# A nanobody across the helices and strands of DUF4304

A tryptophan sits on a helix of our target, a DUF4304 domain-containing protein from Flavobacteriales. The site around it stretches from helices to strands, and its partner here is a 119-residue nanobody.

Target sequence: MKPNQYLFEKFKNLLNEEFSQEINKYEDGNHLTIADTGFWISVDDKELIIGFGLNHTHYNFDYDSMEDAIDTFFLLLTKKKKITDYSKGSRIFKTKVEIEVDNEELINLGTTATFPLKFWKKTELKTSYSNELLKTEKVTEQWKELINYAQHYV

Starting nanobody: QVQLVESGGGLVQPGGSLRLSCAASGSISGFNQMGWYRQAPGEQRESVASMNSDGETKYADSVKGRFTISRDNAKNTVALQMNSLKPEDTAVYYCHAVKPKFFDLGSYWGQGTQVTVSS

Computed backbone of the complex, before any changes:
């Protein structure tokens, strides 16, 4: 089993266990959302994708780190998030997700951007927040298992 | 693992310039934040300049207008241009990079390079 599929199935099993009635499945189970949270994951034959709202990161494990994907998945689940949307003419063209770490420090987890079609218009910012979805201690063992898998994968 | 190696420190007269460079042995495109800290003898380590993955920069008030941070992802380097140096800029300068981990802030430090501003 390719690492993108393996990690997706492990993430899917965890999400099903923790959020069962709140999980929506699409694409024959290859795309999952946690209802009303913005959190989603997706897989295809090449990539694992982890997203929050319009923000997302693509992981191809021929080039990308499995540990980075695992950490991003668990950080998005367990940390308070600040989401900044950038729009021109009511169309969002850029979105940034930052996590709040100890003592209110913000670390950028990812920025997704496209070309602003109405580039001549003033940029408007909208900030929103999302709380932790799970407590860190609740998923620590699953994180350890997956990190161990990633570290021994050859 | 990522290693950070500083270069460019030295002795300079007040009003002079130095350019510090930090080379990473792994890809810096995966870091969420990179920057420079400094520590003078008997003082706590303080942030000097930082740049996030979007290229947004922050500077300590004491260096604004004199120091400029830059990043070259293709060369896996981050640099600090230090102009109009003052004796109070004398310190060991450390390269710093951040990639958050689930349990902790994944924080990486260089060994430091000495900058001495003296007549």
């Amino acid at each position: 089993m390719k690492p993108n599929q393996y990690l997706f199935e492990k993430f899917k099993n965890l999400l099903n266990e923790e959020f069962s009635q709140e999980i929506n499945k699409y694409e024959d189970g290859n795309h999952l959302t946690i209802a009303d949270t913005g959190f989603w994951i997706s897989v295809d034959d090449k990539e694992l994708i982890i997203g929050f709202g319009l923000n997302h990161t693509h992981y191809n494990f021929d080039y990308d780190s499995m540990e980075d994907a695992i950490d991003t998945f668990f950080l998005l689940l367990t940390k308070k998030k600040k989401i900044t949307d950038y729009s021109k003419g009511s169309r969002i063209f850029k979105t940034k997700v930052e996590i709040e770490v100890d003592n209110e420090e913000l670390i950028n987890l990812g920025t997704t951007a496209t070309f602003p079609l109405k580039f001549w218009k003033k940029t408007e910012l909208k900030t929103s927040y999302s709380n932790e979805l799970l407590k860190t201690e609740k998923v620590t063992e699953q994180w350890k298992e997956l990190i161990n898998y990633a570290q021994h994968y050859v | 693992q990522v290693q950070l190696v500083e270069s460019g420190g030295g002795l300079v007269q007040p009003g002079g310039s130095l350019r510090l460079s930090c080379a990473a042995s792994g890809s810096i495109s995966g870091f969420n934040q990179m920057g420079w800290y400094r520590q003078a003898p008997g003082e706590q380590r303080e942030s000097v300049a930082s740049m996030n993955s979007d290229g947004e920069t922050k500077y300590a008030d004491s260096v604004k207008g004199r120091f400029t941070i830059s990043r070259d992802n293709a060369k896996n380097t981050v640099a600090l241009q230090m102009n109009s140096l003052k004796p109070e800029d004398t310190a060991v300068y450390y390269c710093h990079a951040v990639k958050p981990k689930f349990f902790d802030l994944g924080s990486y430090w260089g060994q430091g390079t000495q900058v001495t501003v003296s007549s």

Every structure and every effect of a change below is inferred from computer modelling, not measured. Numbering runs sequentially along each chain rather than following an antibody scheme.

At the start, the nanobody's CDR3 loop lays Phe102 and Phe103 against that tryptophan, Trp143, while CDR1 and CDR2 meet the strands. Each mutant is built on the running best and compared with it, and only improvements carry forward.

## CDR2 and the strands

Might the N52E mutant be expected to bind the target more poorly?

Prediction: No, it should bind better. The binder's Asn52 has no steady contact, whereas Glu52 forms a salt bridge with target Lys96 and both packs against and hydrogen-bonds to target Asn108. These gains apparently outweigh the like charge of nearby target Glu98. N52E is kept.

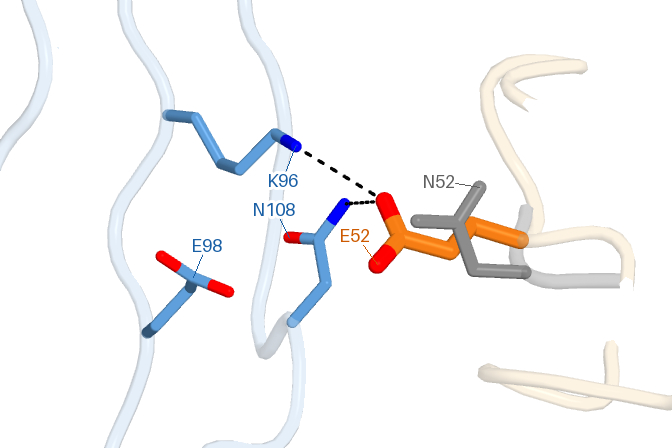
N52E, with the old side chain in gray, the new one in orange, and target Lys96, Glu98 and Asn108 in blue. In every panel, a dashed line is a polar contact in that particular model; the text follows the consensus of the predictions, so the two can differ.

## The helical patch and its flanks

Does D54Q with F102A render the binder less effective?

Prediction: Yes, less effective. Binder Gln54 still rests on target Thr111 but loses aspartate's hydrogen bond. Binder Ala102 keeps target Phe74 and Trp143 while giving up Thr78, Thr136 and Val139, so it probably buries less of the helical patch. Either change could be responsible.

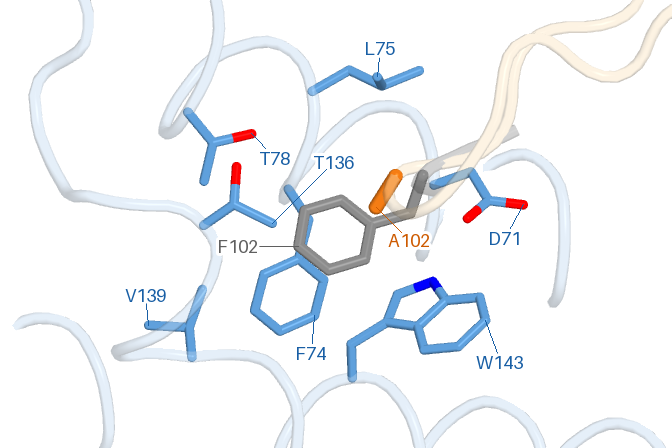
F102A among target residues including Phe74, Thr78, Thr136, Val139 and Trp143.

Would you expect Q33R with F103I to help this binder engage the target?

Prediction: Yes, it should help. Binder Gln33 only grazes target Ile107, but Arg33 makes a salt bridge with target Glu105 and a hydrogen bond to the Leu106 backbone. Binder Ile103 keeps target Trp143 and releases Thr136 and Thr140, while binder Glu52 loses its salt bridge, a hydrogen bond and its like-charge neighbour. Arginine's new bonds are a plausible source of the gain, though neither change is tested alone. Both are kept.

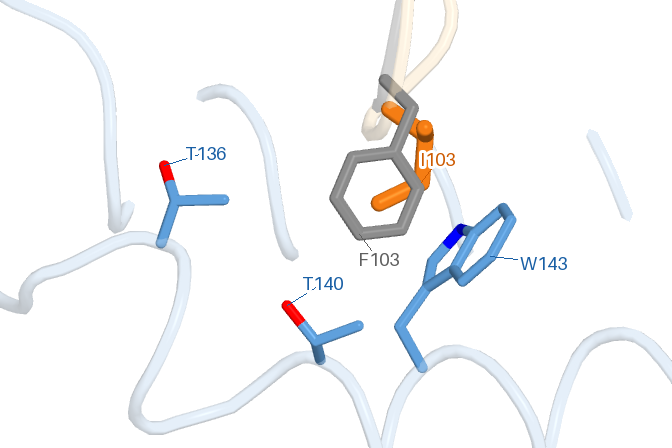
F103I beside target Thr136, Thr140 and Trp143.

What is the net effect on binding when the running best takes on G30R and L105T?

Prediction: Essentially none. Binder position 30 finds no steady partner as glycine or arginine. Binder Leu105 packs against target Val101 and Ile107, whereas Thr105 merely brushes target Asp102. A new hydrogen bond from binder Ser29 to target Asp68 may offset the lost packing. Neither change is kept.

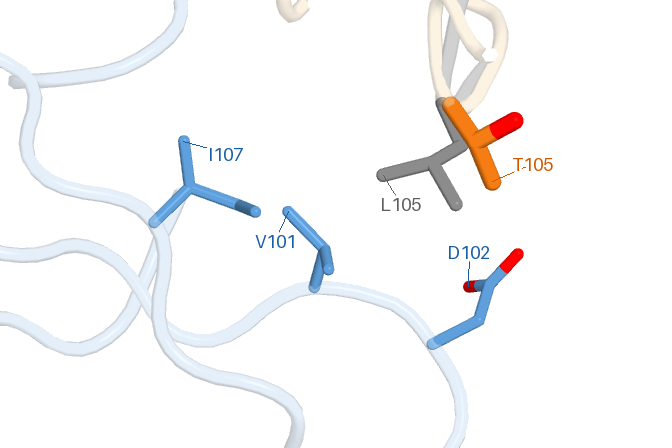
L105T near target Val101, Asp102 and Ile107.

## Along CDR3

With K101I and F102I, is binding tightened or loosened?

Prediction: Tightened, by the look of it. Binder Ile101 retains lysine's contact with target Asp71 and adds Trp143. Binder Ile102 keeps target Phe74, Thr136 and Trp143, drops Thr78, Val139 and Thr140, and picks up Leu75. Its backbone hydrogen bond switches from target Asp71 to Lys79. The two branched, nonpolar side chains may seat the loop more snugly, and both join the running best.

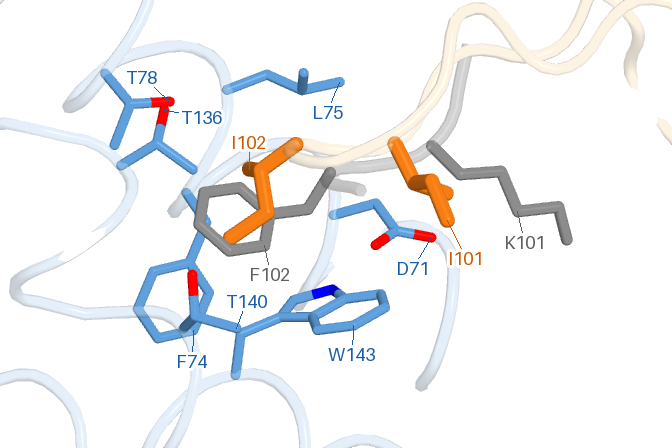
K101I and F102I against target residues including Asp71, Phe74, Leu75 and Trp143.

Might V98F with I101H be expected to weaken binding?

Prediction: Yes, much poorer binding is expected. Binder Phe98 touches target Ile107 just as valine does, and binder His101 stays on target Trp143 while trading packing on Asp71 for a hydrogen bond. These contacts do not explain so large a loss.

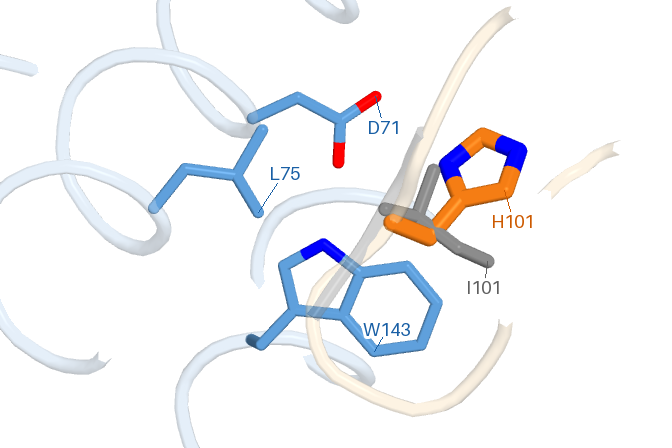
I101H with target Asp71, Leu75 and Trp143.

Do D54E and I102R make the nanobody a less effective binder?

Prediction: Yes, far less effective. In the running best, Asp54 hydrogen-bonds to target Asn108 and Thr111, and Ile102 lies in the helical patch. The mutant cannot be placed reliably, so its contacts are unknown. A charge in that largely nonpolar patch could be costly, as could a longer acid at position 54.

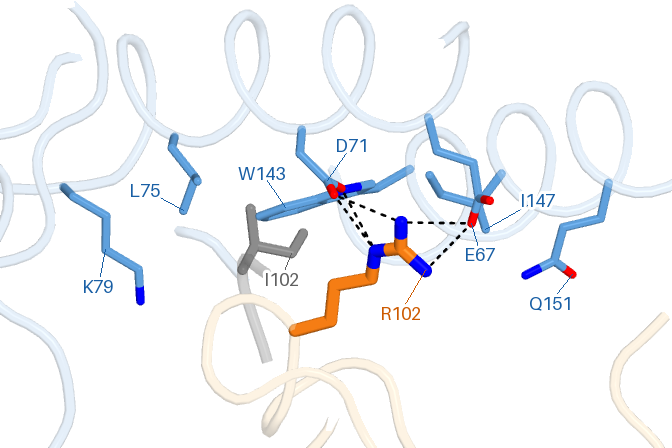
I102R with target residues including Asp71, Leu75, Lys79 and Trp143.

Would you expect P100M to help the binder engage?

Prediction: No, it should hinder engagement severely. Binder Pro100 rests on target Ile99 and Ile107. Methionine keeps both and adds target Leu75, Lys79 and Val101, yet binder Glu52 loses its packing and backbone hydrogen bond at target Asn108. Proline's compact, rigid ring may set a loop shape that matters more than extra contacts.

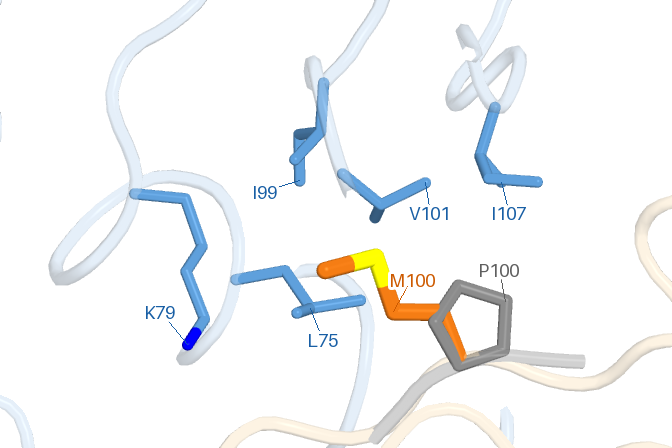
P100M among target Leu75, Lys79, Ile99, Val101 and Ile107.

What is the net effect of adding V98P and I103F to the running best?

Prediction: A large loss in binding. Beforehand, binder Val98 touches target Ile107 and binder Ile103 touches target Trp143; afterwards, no dependable arrangement emerges. Earlier designs accommodate Phe103, which casts suspicion on proline distorting the base of CDR3, but this mutant cannot separate the two.

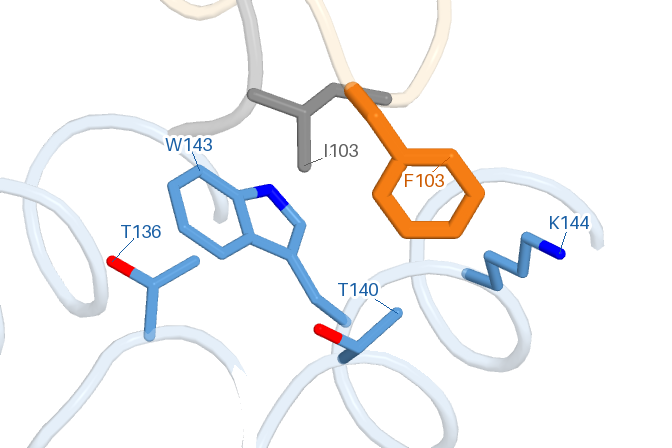
I103F with target Thr136, Thr140, Trp143 and Lys144.

## Around target Asn108

With N32V and I102F, does the hold on the target tighten or loosen?

Prediction: It appears to loosen greatly. Binder Val32 still meets target Ile107 but cannot make asparagine's hydrogen bond to the Asn108 backbone, and binder Glu52 lets go of Asn108 too. Binder Phe102 returns to target Asp71, Thr78 and Val139, leaving Leu75 and Lys79, while binder Pro100 trades target Ile99 for Leu109. Both halves of the interface shift, so either change may contribute.

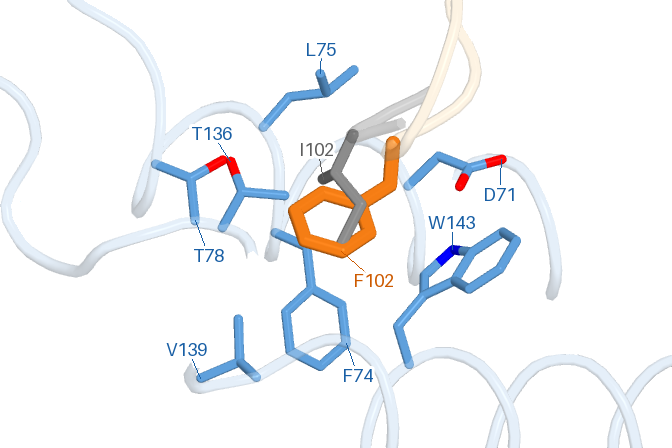
I102F among target residues including Asp71, Phe74, Leu75, Thr78 and Trp143.

Might the D54W mutant bind more poorly?

Prediction: Yes, far poorer binding is expected. Binder Asp54 packs against target Thr111 and hydrogen-bonds to it and Asn108. The mutant has no trustworthy binding position, but tryptophan lacks the carboxylate for those bonds and is probably too bulky here.

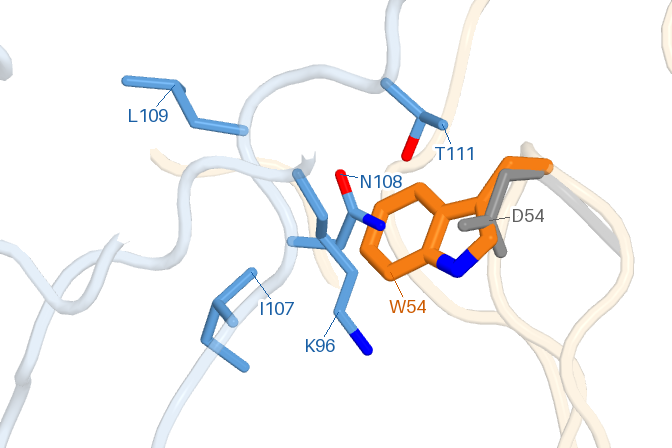
D54W laid onto the earlier design's pose, near target Lys96, Asn108 and Thr111.

Does E52Y with K99R render the binder less effective?

Prediction: Yes, by a wide margin. Binder Glu52 holds the backbone of target Asn108, and binder Lys99 forms a salt bridge with target Asp68. The mutant's placement is too uncertain to read. Arginine preserves the charge, so its shape or tyrosine's bulk may be at fault.

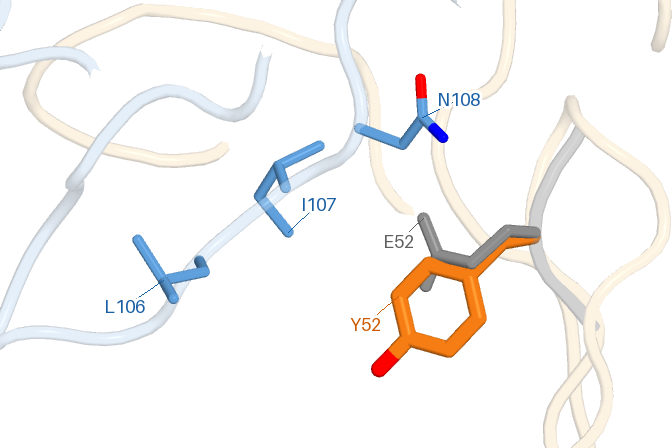
E52Y laid onto the earlier design's pose, beside target Leu106, Ile107 and Asn108.

## CDR3 between helices and strands

Would you expect I103N with L105R to improve engagement?

Prediction: No, it should hinder it. Binder Ile103 packs against target Trp143, whereas polar Asn103 only skims it and Thr140. Binder Arg105 keeps leucine's contact with target Val101, reaches Asp102 and forms a salt bridge with Glu105. Meanwhile, binder Ile102 slips from target Leu75 to Thr78. The new charge pair seemingly fails to repay the lost nonpolar packing.

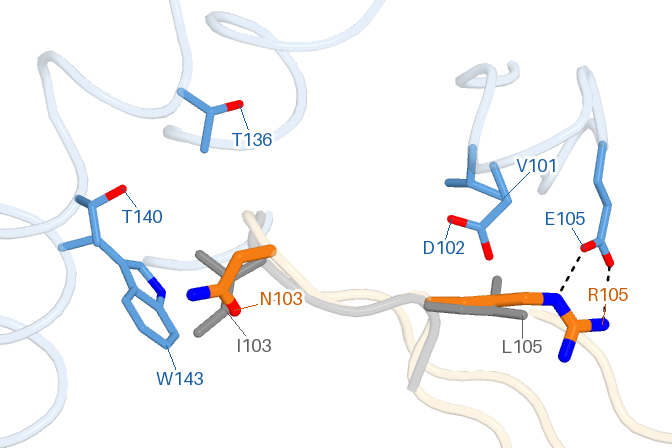
I103N and L105R with target residues including Val101, Glu105, Thr140 and Trp143.

What is the net effect of I102F alone?

Prediction: A net loss in binding. Binder Phe102 gains target Thr78, Val139 and Thr140 but loses Leu75, and its backbone hydrogen bond moves from Lys79 to Asp71. Binder Ile101 also comes off target Trp143. Isoleucine is therefore favored at 102 in this setting, perhaps because it lets its neighbour pack. The steeper fall when N32V accompanies this change suggests that binder Asn32 matters too.

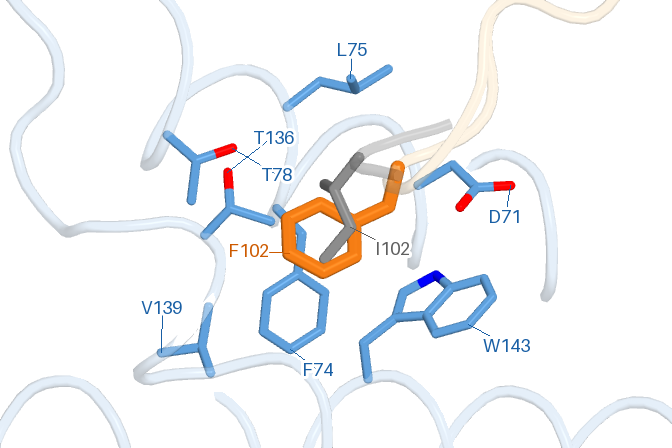
I102F with target residues including Leu75, Thr78, Val139 and Trp143.

With I101W and L105V, is binding tightened or loosened?

Prediction: Loosened, it seems. Binder Trp101 retains target Asp71 and Trp143, binder Val105 retains target Val101, and binder Ser29 gains a hydrogen bond to target Asp68. The contacts offer no clear reason for the decline.

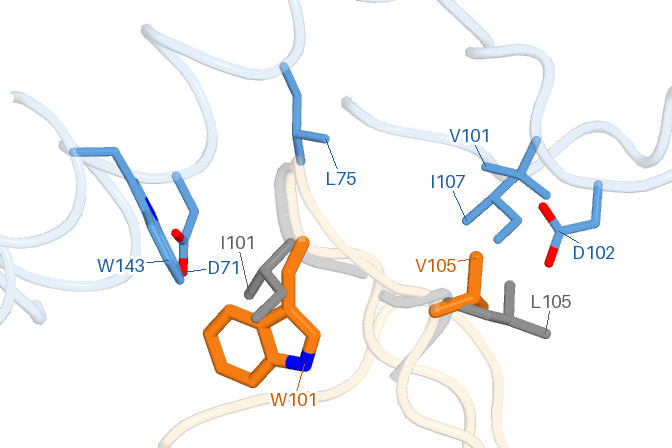
I101W and L105V with target residues including Asp71, Val101 and Trp143.

Might the P100L mutant be expected to bind less well?

Prediction: Yes, much less well. Leucine keeps proline's contacts with target Ile99 and Ile107 and adds Leu75, but binder Leu105 loses target Val101. As with methionine, a larger, more flexible residue gains locally while a contact elsewhere disappears, consistent with proline shaping the loop.

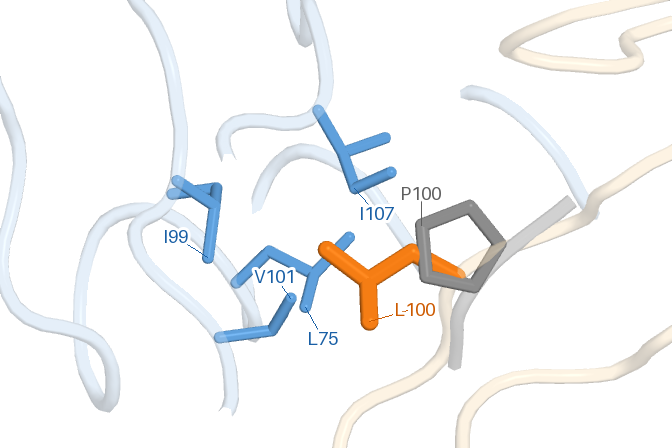
P100L among target Leu75, Ile99, Val101 and Ile107.

## The whole interface

The best design overall carries Q33R, N52E, K101I, F102I and F103I. It is predicted to bind far better than the starting nanobody, and its interface is modelled with confidence.

Final sequence: QVQLVESGGGLVQPGGSLRLSCAASGSISGFNRMGWYRQAPGEQRESVASMESDGETKYADSVKGRFTISRDNAKNTVALQMNSLKPEDTAVYYCHAVKPIIIDLGSYWGQGTQVTVSS

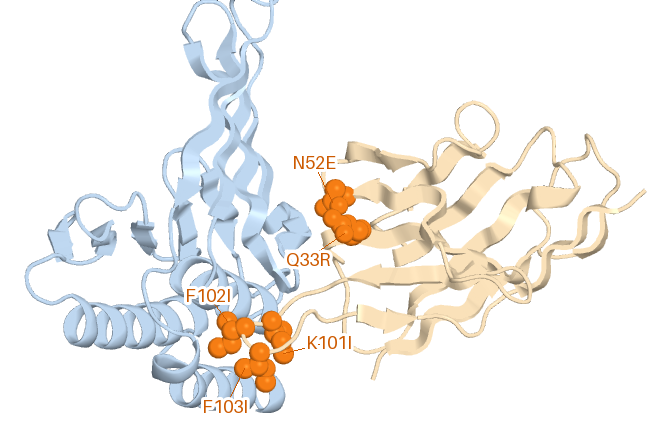
The final complex, with the target in pale blue, the binder in pale orange and the changed side chains as orange spheres.

## What this target wants

On the helices, the predictions favor branched, nonpolar side chains. Binder Ile101, Ile102 and Ile103 gather around target Trp143, with Ile102 also reaching Phe74 and Leu75. Nearby, binder Val98, Pro100 and Leu105 cover the target's strand residues Ile99, Val101 and Ile107.

Around that core, they favor well-placed polar groups. Binder Asn32, Glu52 and Asp54 all hydrogen-bond to target Asn108, while binder Arg33, Glu56 and Lys99 pair with target Glu105, Lys96 and Asp68, respectively.

The clearest things to avoid are methionine or leucine at binder position 100, tryptophan at 54 and, in the final loop, phenylalanine at 102. Polar replacements for the three isoleucines also fare poorly, although each comes with a second change. In these predictions, touching more of the target helps little if neighbouring contacts are lost along the way.